The target was a bacterial DUF433 domain-containing protein, with this sequence: MQNLTRITRNPEVMGGKPCIRGMRVTVGTIVGLMASGHSANDILKAYPYLEEADIYEALAYAAWRAEEIEVLLIRA

The starting binder was an antibody Fv, made of a VH and a VL chain: VH: QVQLVQSGAEVKKPGASVKVSCKASGYTSSNMAMHWVRQAPGQGLEWMGYIAPGDDDIKYNEKFRGKATMTSDTSASTAYMELSSLRSDDTAVYYCARYSLFKGALAYWGQGTTVTVSS VL: DIVMTQSPSTLSASVGDRVTITCKASQDISSDVAWYQQKPGKAPKLLISDANNLVSGVPSRFSGSGSGTEFTLTISSLQPDDFATYFCQQDRTSPLTFGQGTKLEIK

Co-folded model of the target and the binder:
């Protein structure tokens, strides 16, 4: 999880949102499609420039952020 | 709803170039690729490749590498395909198409652009 | 490249007939097949995705089946609007490839 080599943040790309390998595909887009019930295969067909590992790293990033966000909201 | 509108028909001489445009309109959050498909007169459909928004990735069917050059203008929601060194066997209808996640395949198609190459 | 082979190339039929078009893949493509209808001068129209998923707005007389290497498109009761050319397409691997087409003609 801490070795997310495929997740990038660049202020010049998508306003600094976490993206995949410097591309204009955000982690939020991938996680949202999974949450809507799309399979990894569906996503890879729609975004043929993604790799399966990109999808798993996006999910891992979201899981990490959800732990951090939950802690921050509780303490606030 | 997504609409793909292509540039008009072109008549060209051998050796010339042509650039076809495909403008996406309607609701789209599209970070998805635009695909290009060729259909020669009386023939089937041939996938030419795709271009991702902002030129993040471009994949050519090897049959068309060197013949076709794909570009995009994200601010105009427009994809382009340029065909170079035109020959008579480049005469075809050229379609742009986009994948629909809910329909599970290439569901949005432009109206097609007829390119005719004649002496 | 995955070769998609359709049969028959041309099919003559009457309104009300049940028709079946077959598509064979040169290798196992699971269920990663789409079917398209195309009328002269028009773009292809998606009918079926994932071998058997009828696309919203497509008449229920259309159905798809198959997996692995052999797939079929069936029209249960042919209507005048159904006279067109039909293509199968695999979307499992690049390059995406289409069958050569089946022209459905009125008898």
């Amino acid at each position: 999880m801490q070795n997310l080599t495929r997740i990038t943040r660049n202020p010049e790309v998508m306003g600094g949102k976490p993206c995949i390998r410097g591309m204009r595909v955000t982690v939020g887009t991938i996680v949202g499609l999974m949450a809507s019930g799309h399979s990894a295969n569906d996503i890879l067909k729609a975004y043929p420039y993604l790799e399966e590992a990109d999808i798993y790293e996006a999910l891992a990033y979201a899981a990490w952020r959800a732990e951090e966000i939950e802690v921050l909201l509780i303490r606030a | 709803q997504v609409q793909l509108v292509q540039s008009g028909a072109e008549v060209k001489k051998p050796g010339a170039s042509v650039k076809v445009s495909c403008k996406a309109s309607g609701y789209t959050s599209s970070n998805m690729a635009m695909h290009w498909v060729r259909q020669a007169p009386g023939q089937g459909l041939e996938w030419m490749g795709y271009i991702a928004p902002g030129d993040d990735d471009i994949k050519y069917n090897e049959k068309f590498r060197g013949k076709a050059t794909m570009t995009s203008d994200t601010s105009a929601s427009t994809a382009y395909m340029e065909l170079s060194s035109l020959r008579s066997d480049d005469t075809a209808v050229y379609y742009c198409a986009r994948y629909s996640l809910f329909k599970g395949a290439l569901a949005y198609w432009g109206q097609g652009t007829t390119v005719t190459v004649s002496s | 490249d995955i070769v998609m082979t359709q049969s028959p190339s041309t099919l003559s039929a009457s309104v009300g007939d049940r028709v079946t078009i077959t598509c064979k893949a040169s290798q196992d493509i699971s269920s990663d097949v789409a079917w398209y209808q195309q009328k002269p001068g028009k773009a292809p129209k998606l009918l079926i995705s994932d071998a058997n998923n009828l696309v919203s707005g497509v008449p229920s007389r259309f159905s798809g089946s198959g997996s692995g290497t052999e797939f079929t498109l069936t029209i249960s009761s042919l209507q005048p609007d159904d006279f067109a050319t039909y293509f199968c397409q695999q979307d499992r691997t690049s390059p995406l490839t289409f069958g050569q087409g089946t022209k459905l003609e009125i008898k």

The site centred on a helical stretch of the target carrying Asn41, Asp42, Lys45 and Ala46, and on the loop that follows it, Tyr47, Pro48 and Tyr49. Leu33, His38 and a second loop, Met23 to Val25, lay nearby. At the start, CDR-H1 and CDR-H2 covered Ala46 to Tyr49, CDR-H3 lay against the helix, and VL Asp32, VL Asp50 and VL Asp91 formed salt bridges with Lys45.

Antibody residues are labelled VH or VL and numbered sequentially along each chain; residues without a chain label belong to the target. All structures and changes in binding described here were computed, and none was measured. Each mutant was built on the best design so far, called the working design, and compared with it.

The first mutant was VH Ala107→Trp + VL Asp32→Asn. VH Ala107 had no stable contact with the target, whereas VL Asp32 lay against Lys45 and paired with its charge. The mutant underperformed in silico. VH Trp107 found no lasting partner either, and VL Asn32 made a hydrogen bond to Asn41 in place of the salt bridge. The backbone of VH Gly104 gained a hydrogen bond to Lys45, while VH Leu101 lost His38 and Asp42. The missing charge pair was a plausible cause, though the bulky tryptophan could also have disturbed CDR-H3.

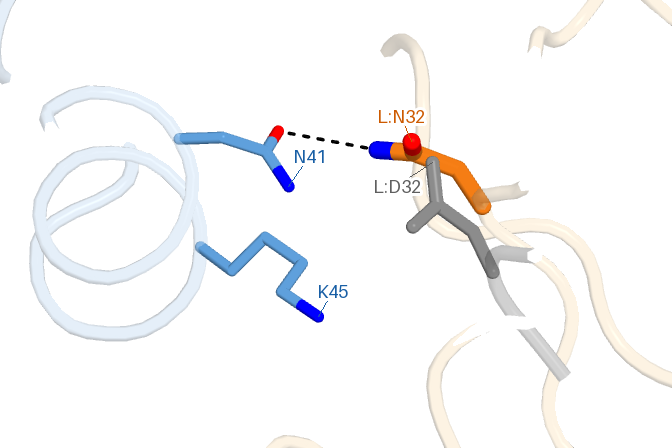
VL Asp32→Asn beside Asn41 and Lys45, with the old side chain in gray, the new one in orange and target residues in blue. Only one of the repeated predictions is pictured each time, with dashes for its possible hydrogen bonds; only those that persist from model to model count as bonds in the text.

Next came VH Asn31→Leu + VH Tyr50→Val. VH Asn31 had bonded to Tyr49 through its backbone, and VH Tyr50 had rested against Pro48 and Tyr49. This pair was expected to give a weaker binder. VH Leu31 kept the backbone bond and added contact with Tyr47, but VH Val50 reached only Pro48. VH Met32 also lost Tyr47, and VH Leu101 lost Asp42. A small branched side chain probably covered the loop less well than an aromatic ring, although the two mutations were not separated.

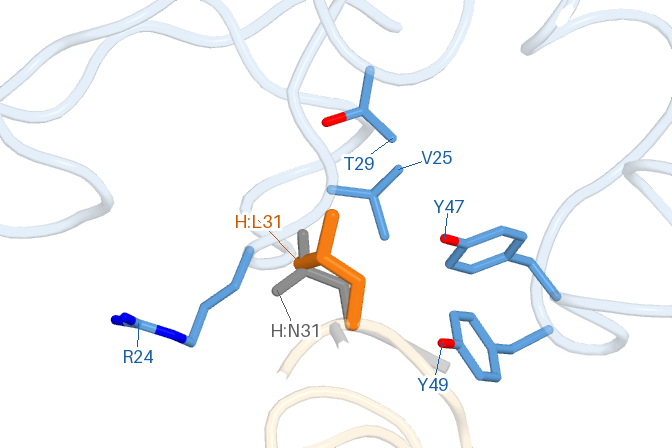
VH Asn31→Leu with target residues Arg24, Val25, Thr29, Tyr47 and Tyr49.

VH Ser29→Asp + VH Phe102→Leu changed two peripheral residues: the serine had no steady partner, and the phenylalanine only grazed His38. The mutant outperformed the start in silico and became the working design. VH Asp29 formed a hydrogen bond to Tyr47, while VH Leu102 made no consistent contact. A carboxylate is a good acceptor for a tyrosine hydroxyl, so that bond may have helped, but the gain belonged to the pair.

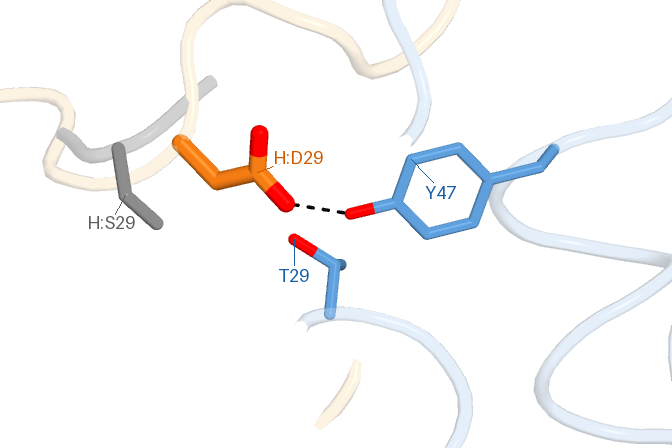
VH Ser29→Asp with target residues Thr29 and Tyr47.

VL Asp32→Asn was then made alone. In the working design, this aspartate had a hydrogen bond to Asn41 as well as its packing and salt bridge with Lys45. The result was expected to be a weaker binder. VL Asn32 merely brushed Asn41, and the backbone of VH Gly104 again bonded to Lys45. Asparagine has nearly the shape of aspartate without the charge, so the comparison suggested that charge was what mattered here.

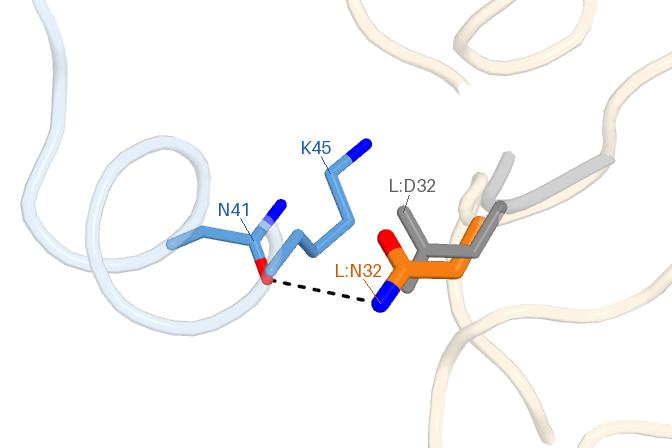
VL Asp32→Asn shown with Asn41 and Lys45 of the target.

VH Ala33→Asp replaced a methyl group that sat against Pro48 and Tyr49. In silico, it underperformed by a wide margin. The complex could not be modelled with confidence, so there were no new contacts to interpret. Most likely, this close, largely nonpolar spot had too little room for a larger side chain and nothing to repay the cost of stripping water from a charge.

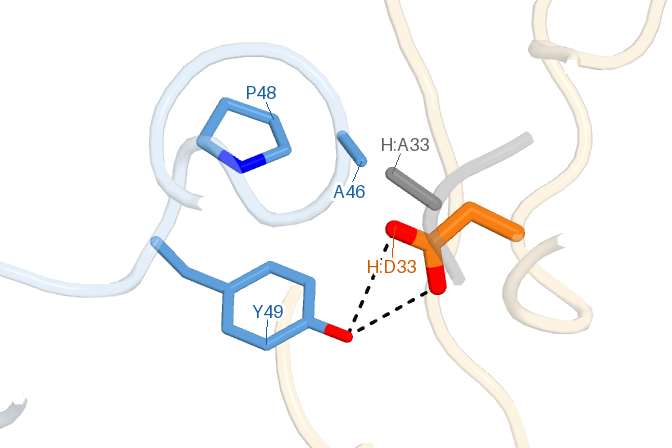
VH Ala33→Asp with target residues Ala46, Pro48 and Tyr49.

In VH Met32→Ile + VH Ala52→Met, the original methionine had touched Ala46 and Tyr47, and the alanine Tyr49. Predicted binding was about the same, and the working design was kept. Both new side chains had the same partners as the old. VH Asp55 gained packing against Arg24 and a hydrogen bond to its backbone, while VH Asn31 lost its bond to Tyr49. The nonpolar swaps seemed to be tolerated together, perhaps because gains and losses cancelled.

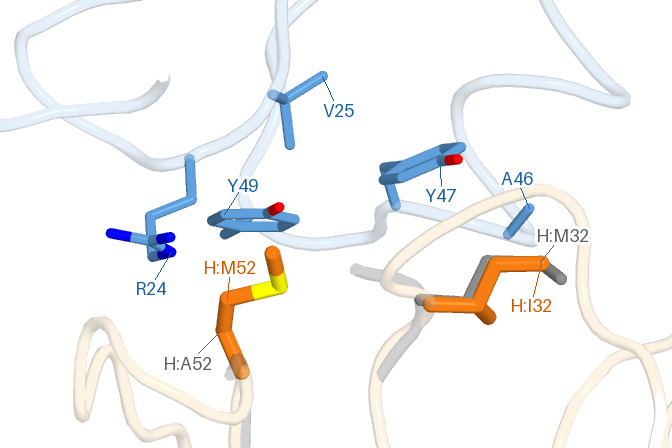
VH Met32→Ile + VH Ala52→Met among target residues Arg24, Val25, Ala46, Tyr47 and Tyr49.

VH Asp57→Ile altered a CDR-H2 residue that lay against Tyr49 with no salt bridge to the target. This mutant was expected to be a stronger binder and was carried forward. VH Ile57 touched both Met23 and Tyr49. Around it, VH Ala33 gained a backbone-to-backbone hydrogen bond with Ala46 and VH Asp55 engaged Arg24, although VH Tyr50 lost Tyr49. The benefit plausibly came from removing a charge from nonpolar surroundings, from the added packing, or from both.

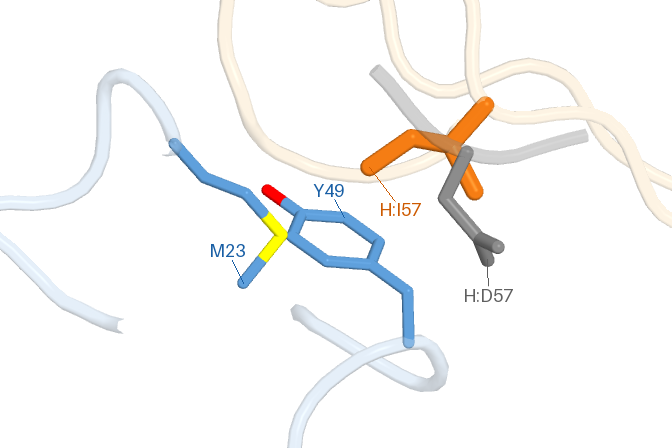
VH Asp57→Ile beside Met23 and Tyr49 of the target.

The next mutant combined VH Asp55→Glu + VH Tyr99→Lys. VH Asp55 had contacted Met23 and Arg24 and bonded to the Arg24 backbone; VH Tyr99 had lain across Lys45 and Ala46. It underperformed severely in silico. VH Glu55 actually extended its reach to Val25 and Tyr49. VH Lys99 bonded to the backbone of Lys45 but left Ala46, while VH Asn31 lost Arg24 and VH Leu101 lost Asp42. Losing the ring and placing a positive charge beside Lys45 may have been costly, though the glutamate could have contributed.

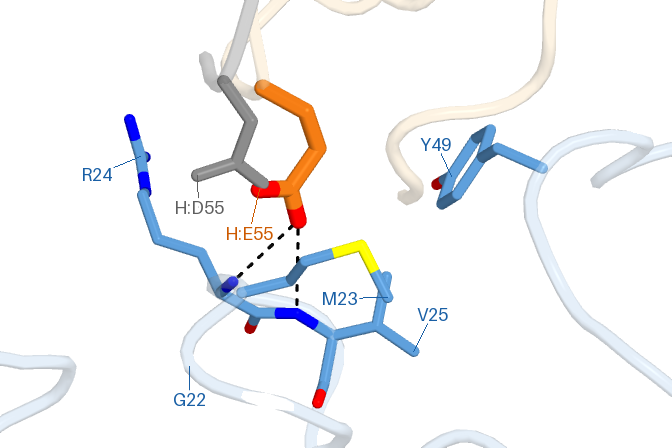
VH Asp55→Glu with target residues Gly22, Met23, Arg24, Val25 and Tyr49.

VH Asp29→Thr + VL Asp91→Ser removed two carboxylates, the first hydrogen-bonded to Tyr47 and the second paired with Lys45. A weaker binder was predicted. VH Thr29 scarcely reached Tyr47, and VL Ser91 stayed against Lys45 with a hydrogen bond. A neutral hydroxyl was probably a poor substitute for the salt bridge, echoing the result at VL position 32, but neither mutation was tested alone.

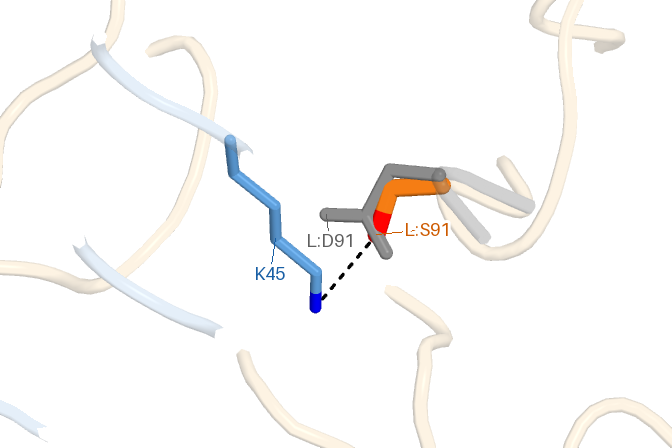
VL Asp91→Ser next to Lys45 of the target.

With VH Asp29→Tyr + VH Tyr50→Asp, the contacts in question were the aspartate's with Tyr47 and the tyrosine's with Pro48. The mutant underperformed the working design in silico. VH Tyr29 had no stable partner, and VH Asp50 made only glancing contact with Pro48. Aromatic rings pack well against proline, and a short, charged side chain was unlikely to do the same job.

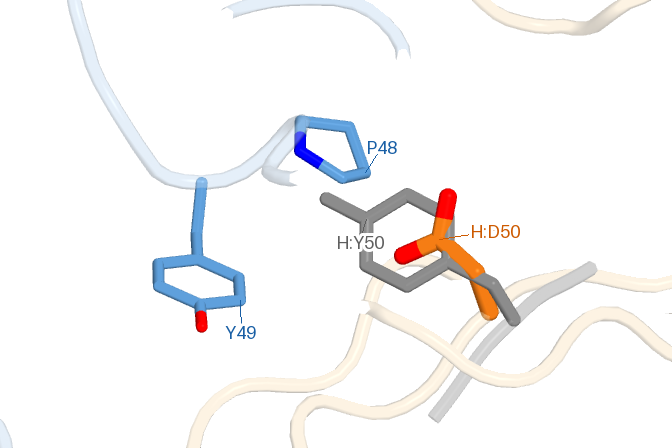
VH Tyr50→Asp with target residues Pro48 and Tyr49.

VH Asp29→Asn + VH Tyr50→Ile changed the same partners of Tyr47 and Pro48. This version was expected to be a much weaker binder. VH Asn29 lost Tyr47, while VH Ile50 still met Pro48. VH Ala33 gained Tyr49 and VH Lys59 bonded to the Pro48 backbone, but VH Asn31 lost its bond to Tyr49 and VH Met32 came away from Ala46 and Tyr47. This loosening of CDR-H1 may explain the size of the drop, whichever mutation caused it.

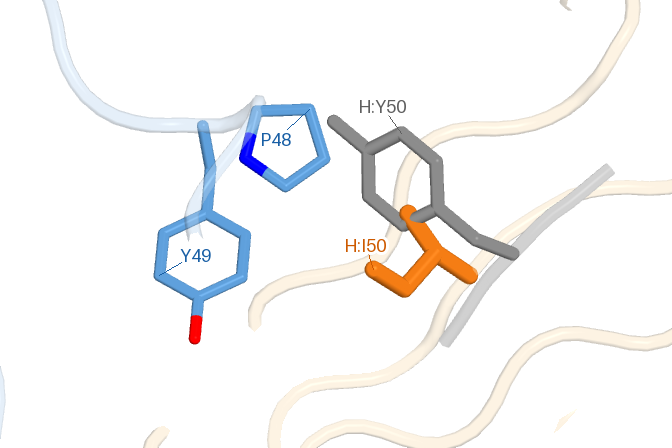
VH Tyr50→Ile with target residues Pro48 and Tyr49.

In VH Asp29→Tyr + VH Leu102→Gln, the partner of Tyr47 was changed along with a leucine that now skimmed His38. The mutant performed about as well as the working design in silico and was not adopted. VH Tyr29 again had no steady contact, VH Gln102 remained at the edge of His38, and VH Asn31 lost its packing against Arg24. The hydrogen bond to Tyr47 therefore looked dispensable, which pointed to VH position 50 as the likelier source of the previous two losses.

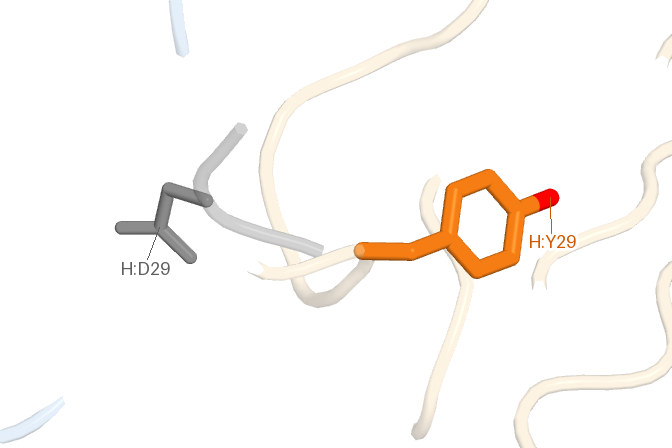
VH Asp29→Tyr, with the old binder laid onto the new pose and no target residue close enough to be drawn.

VH Asp55→Pro + VH Ile57→Gly replaced the CDR-H2 residues that between them touched Met23, Arg24 and Tyr49. Predicted binding was essentially unchanged, so the working design stood. VH Pro55 settled against Gly22 and Met23, while VH Gly57 hardly touched Met23 or Tyr49. Elsewhere, VH Asp56 formed a salt bridge with Arg21, VH Asn31 gained a hydrogen bond to Arg24, and VH Tyr50 gained one to the Pro48 backbone. These polar contacts may have made up for the lost packing.

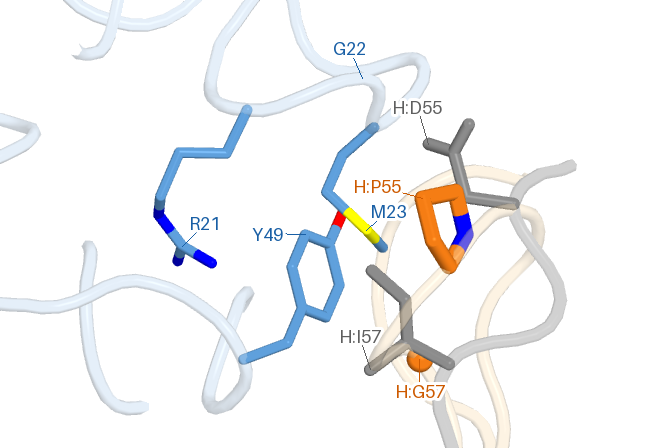
VH Asp55→Pro + VH Ile57→Gly with target residues Arg21, Gly22, Met23 and Tyr49, the old binder laid onto the new pose.

VH Ile57→Asp + VH Tyr99→Leu followed. The isoleucine had contacted Met23 and Tyr49, and the tyrosine Lys45 and Ala46. The prediction was for a far weaker binder. VH Asp57 kept only Tyr49, which VH Tyr50 also regained. VH Leu99 still touched Lys45 and Ala46, but VH Leu101 lost His38. Restoring the aspartate undid an earlier gain, and the size of the loss suggested that leucine was also a poor stand-in for the ring, despite having the same neighbours.

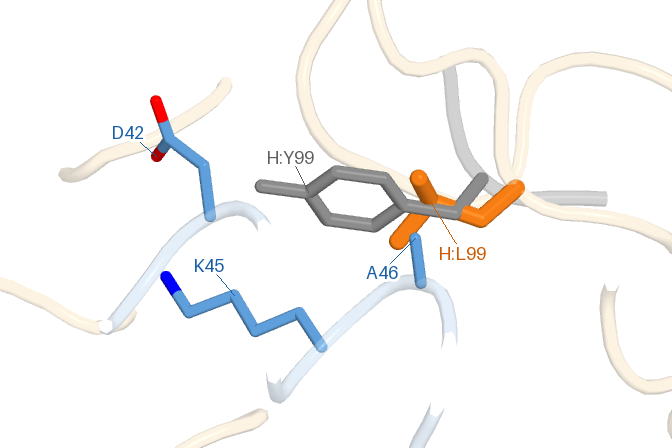
VH Tyr99→Leu with target residues Asp42, Lys45 and Ala46.

In VH Asn31→Gln + VH Gly104→Arg, the asparagine had contacted Arg24 and bonded to Tyr49 through its own backbone, while the glycine had no regular partner. The mutant outperformed the working design in silico and replaced it. VH Gln31 kept the Tyr49 bond and lay against Arg24, Val25 and Tyr47, though it no longer bonded to the Arg24 backbone. VH Arg104 formed a salt bridge with Asp42. VL Asp50 lost its salt bridge with Lys45, but also its unfavourable closeness to Asp42. Broader packing and better charge matching were both plausible contributors.

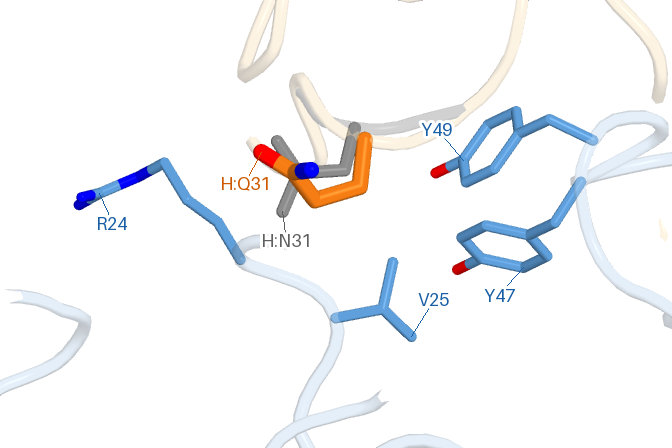
VH Asn31→Gln among target residues Arg24, Val25, Tyr47 and Tyr49.

VH Tyr99→Gln was a single mutation at a residue that now hydrogen-bonded to Asp42 besides covering Lys45 and Ala46. It underperformed heavily in silico, and no reliable bound structure emerged. Glutamine can form hydrogen bonds but lacks a broad, rigid face. Taken with the lysine and leucine mutants, this suggested that the helix was best met by the tyrosine ring.

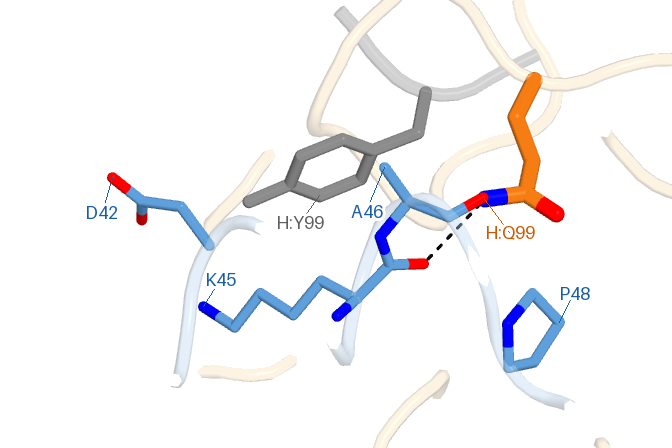
VH Tyr99→Gln with target residues Asp42, Lys45, Ala46 and Pro48.

VH Ala33→Leu + VH Asp55→Glu enlarged two side chains. The alanine had touched Pro48 and shared a backbone hydrogen bond with Ala46, and the aspartate had contacted Met23 and Arg24. The mutant was expected to be a much weaker binder. VH Leu33 met Pro48 and Tyr49 but lost the backbone bond, and VH Glu55 had no stable contact. VH Gln31 shifted to target Thr29 and VH Asp56 to Arg24, while VH Gln31 and VH Ala52 lost Tyr49 and VH Tyr99 lost Asp42. Bulk at VH position 33 may have pushed the surfaces out of register, although both mutants containing VH Glu55 fared badly.

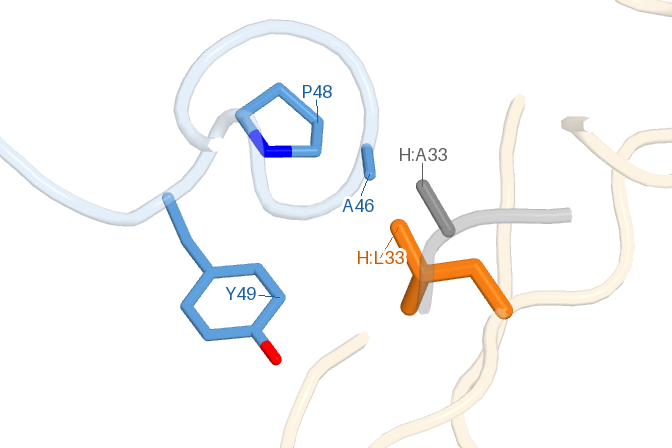
VH Ala33→Leu with target residues Ala46, Pro48 and Tyr49.

VH Gly54→Ala added a methyl group to a residue in faint contact with Arg24. It was about level with the working design in silico and was not kept. VH Ala54 remained just as marginal, VH Tyr50 gained a hydrogen bond to the Tyr49 backbone, and VH Gln31 lost Arg24. The position appeared to have room for a methyl group but little use for one.

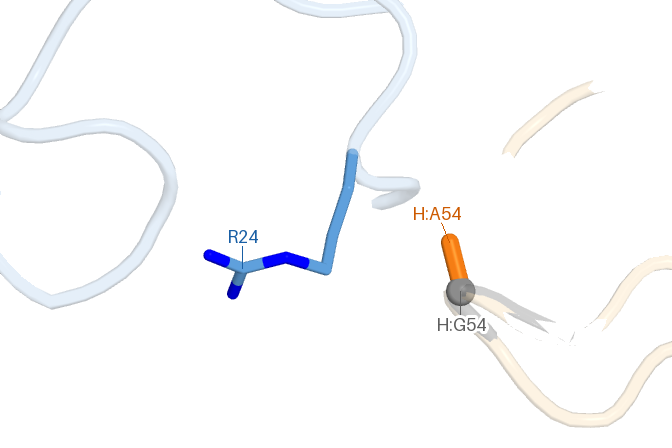
VH Gly54→Ala near Arg24 of the target.

The best design overall carried VH Ser29→Asp + VH Asn31→Gln + VH Asp57→Ile + VH Phe102→Leu + VH Gly104→Arg, with VL unchanged. Its interface was modelled with confidence, and it was expected to be a far stronger binder than the start.

Its sequence was: VH: QVQLVQSGAEVKKPGASVKVSCKASGYTDSQMAMHWVRQAPGQGLEWMGYIAPGDDIIKYNEKFRGKATMTSDTSASTAYMELSSLRSDDTAVYYCARYSLLKRALAYWGQGTTVTVSS VL: DIVMTQSPSTLSASVGDRVTITCKASQDISSDVAWYQQKPGKAPKLLISDANNLVSGVPSRFSGSGSGTEFTLTISSLQPDDFATYFCQQDRTSPLTFGQGTKLEIK

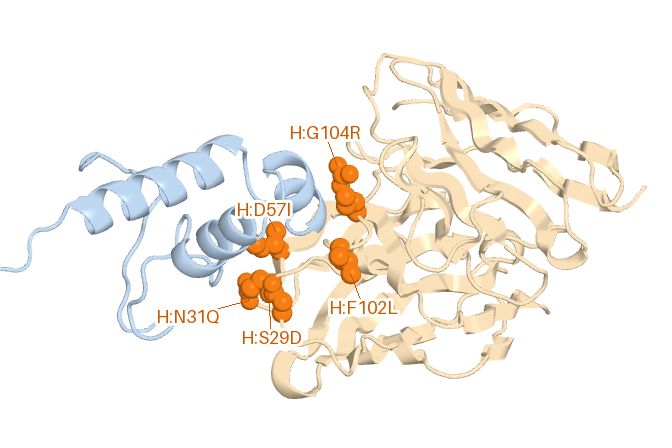
The whole final complex, with the target in pale blue, the binder in pale orange and the side chains that differ from the start as orange spheres.

Along the target's helix, the predictions favoured complementary charges around close packing: carboxylates at VL positions 32 and 91 for Lys45, and tyrosine at VH position 99 across Lys45 and Ala46. VH Leu101, which was never varied, packed alongside. An arginine at VH position 104, facing Asp42, was favoured jointly with a glutamine at VH position 31 that spanned the two target loops.

Against those loops, the predictions favoured a small alanine at VH position 33 and a tyrosine at VH position 50, both on Pro48, and isoleucine over aspartate at VH position 57, between Met23 and Tyr49. VH positions 32 and 52 accepted other nonpolar side chains, and VH positions 29, 54 and 102 showed some latitude. The changes to avoid were neutralising the VL aspartates that held Lys45, replacing either of those tyrosines, adding bulk or charge at VH position 33, and placing a carboxylate against the nonpolar faces of Pro48 and Tyr49.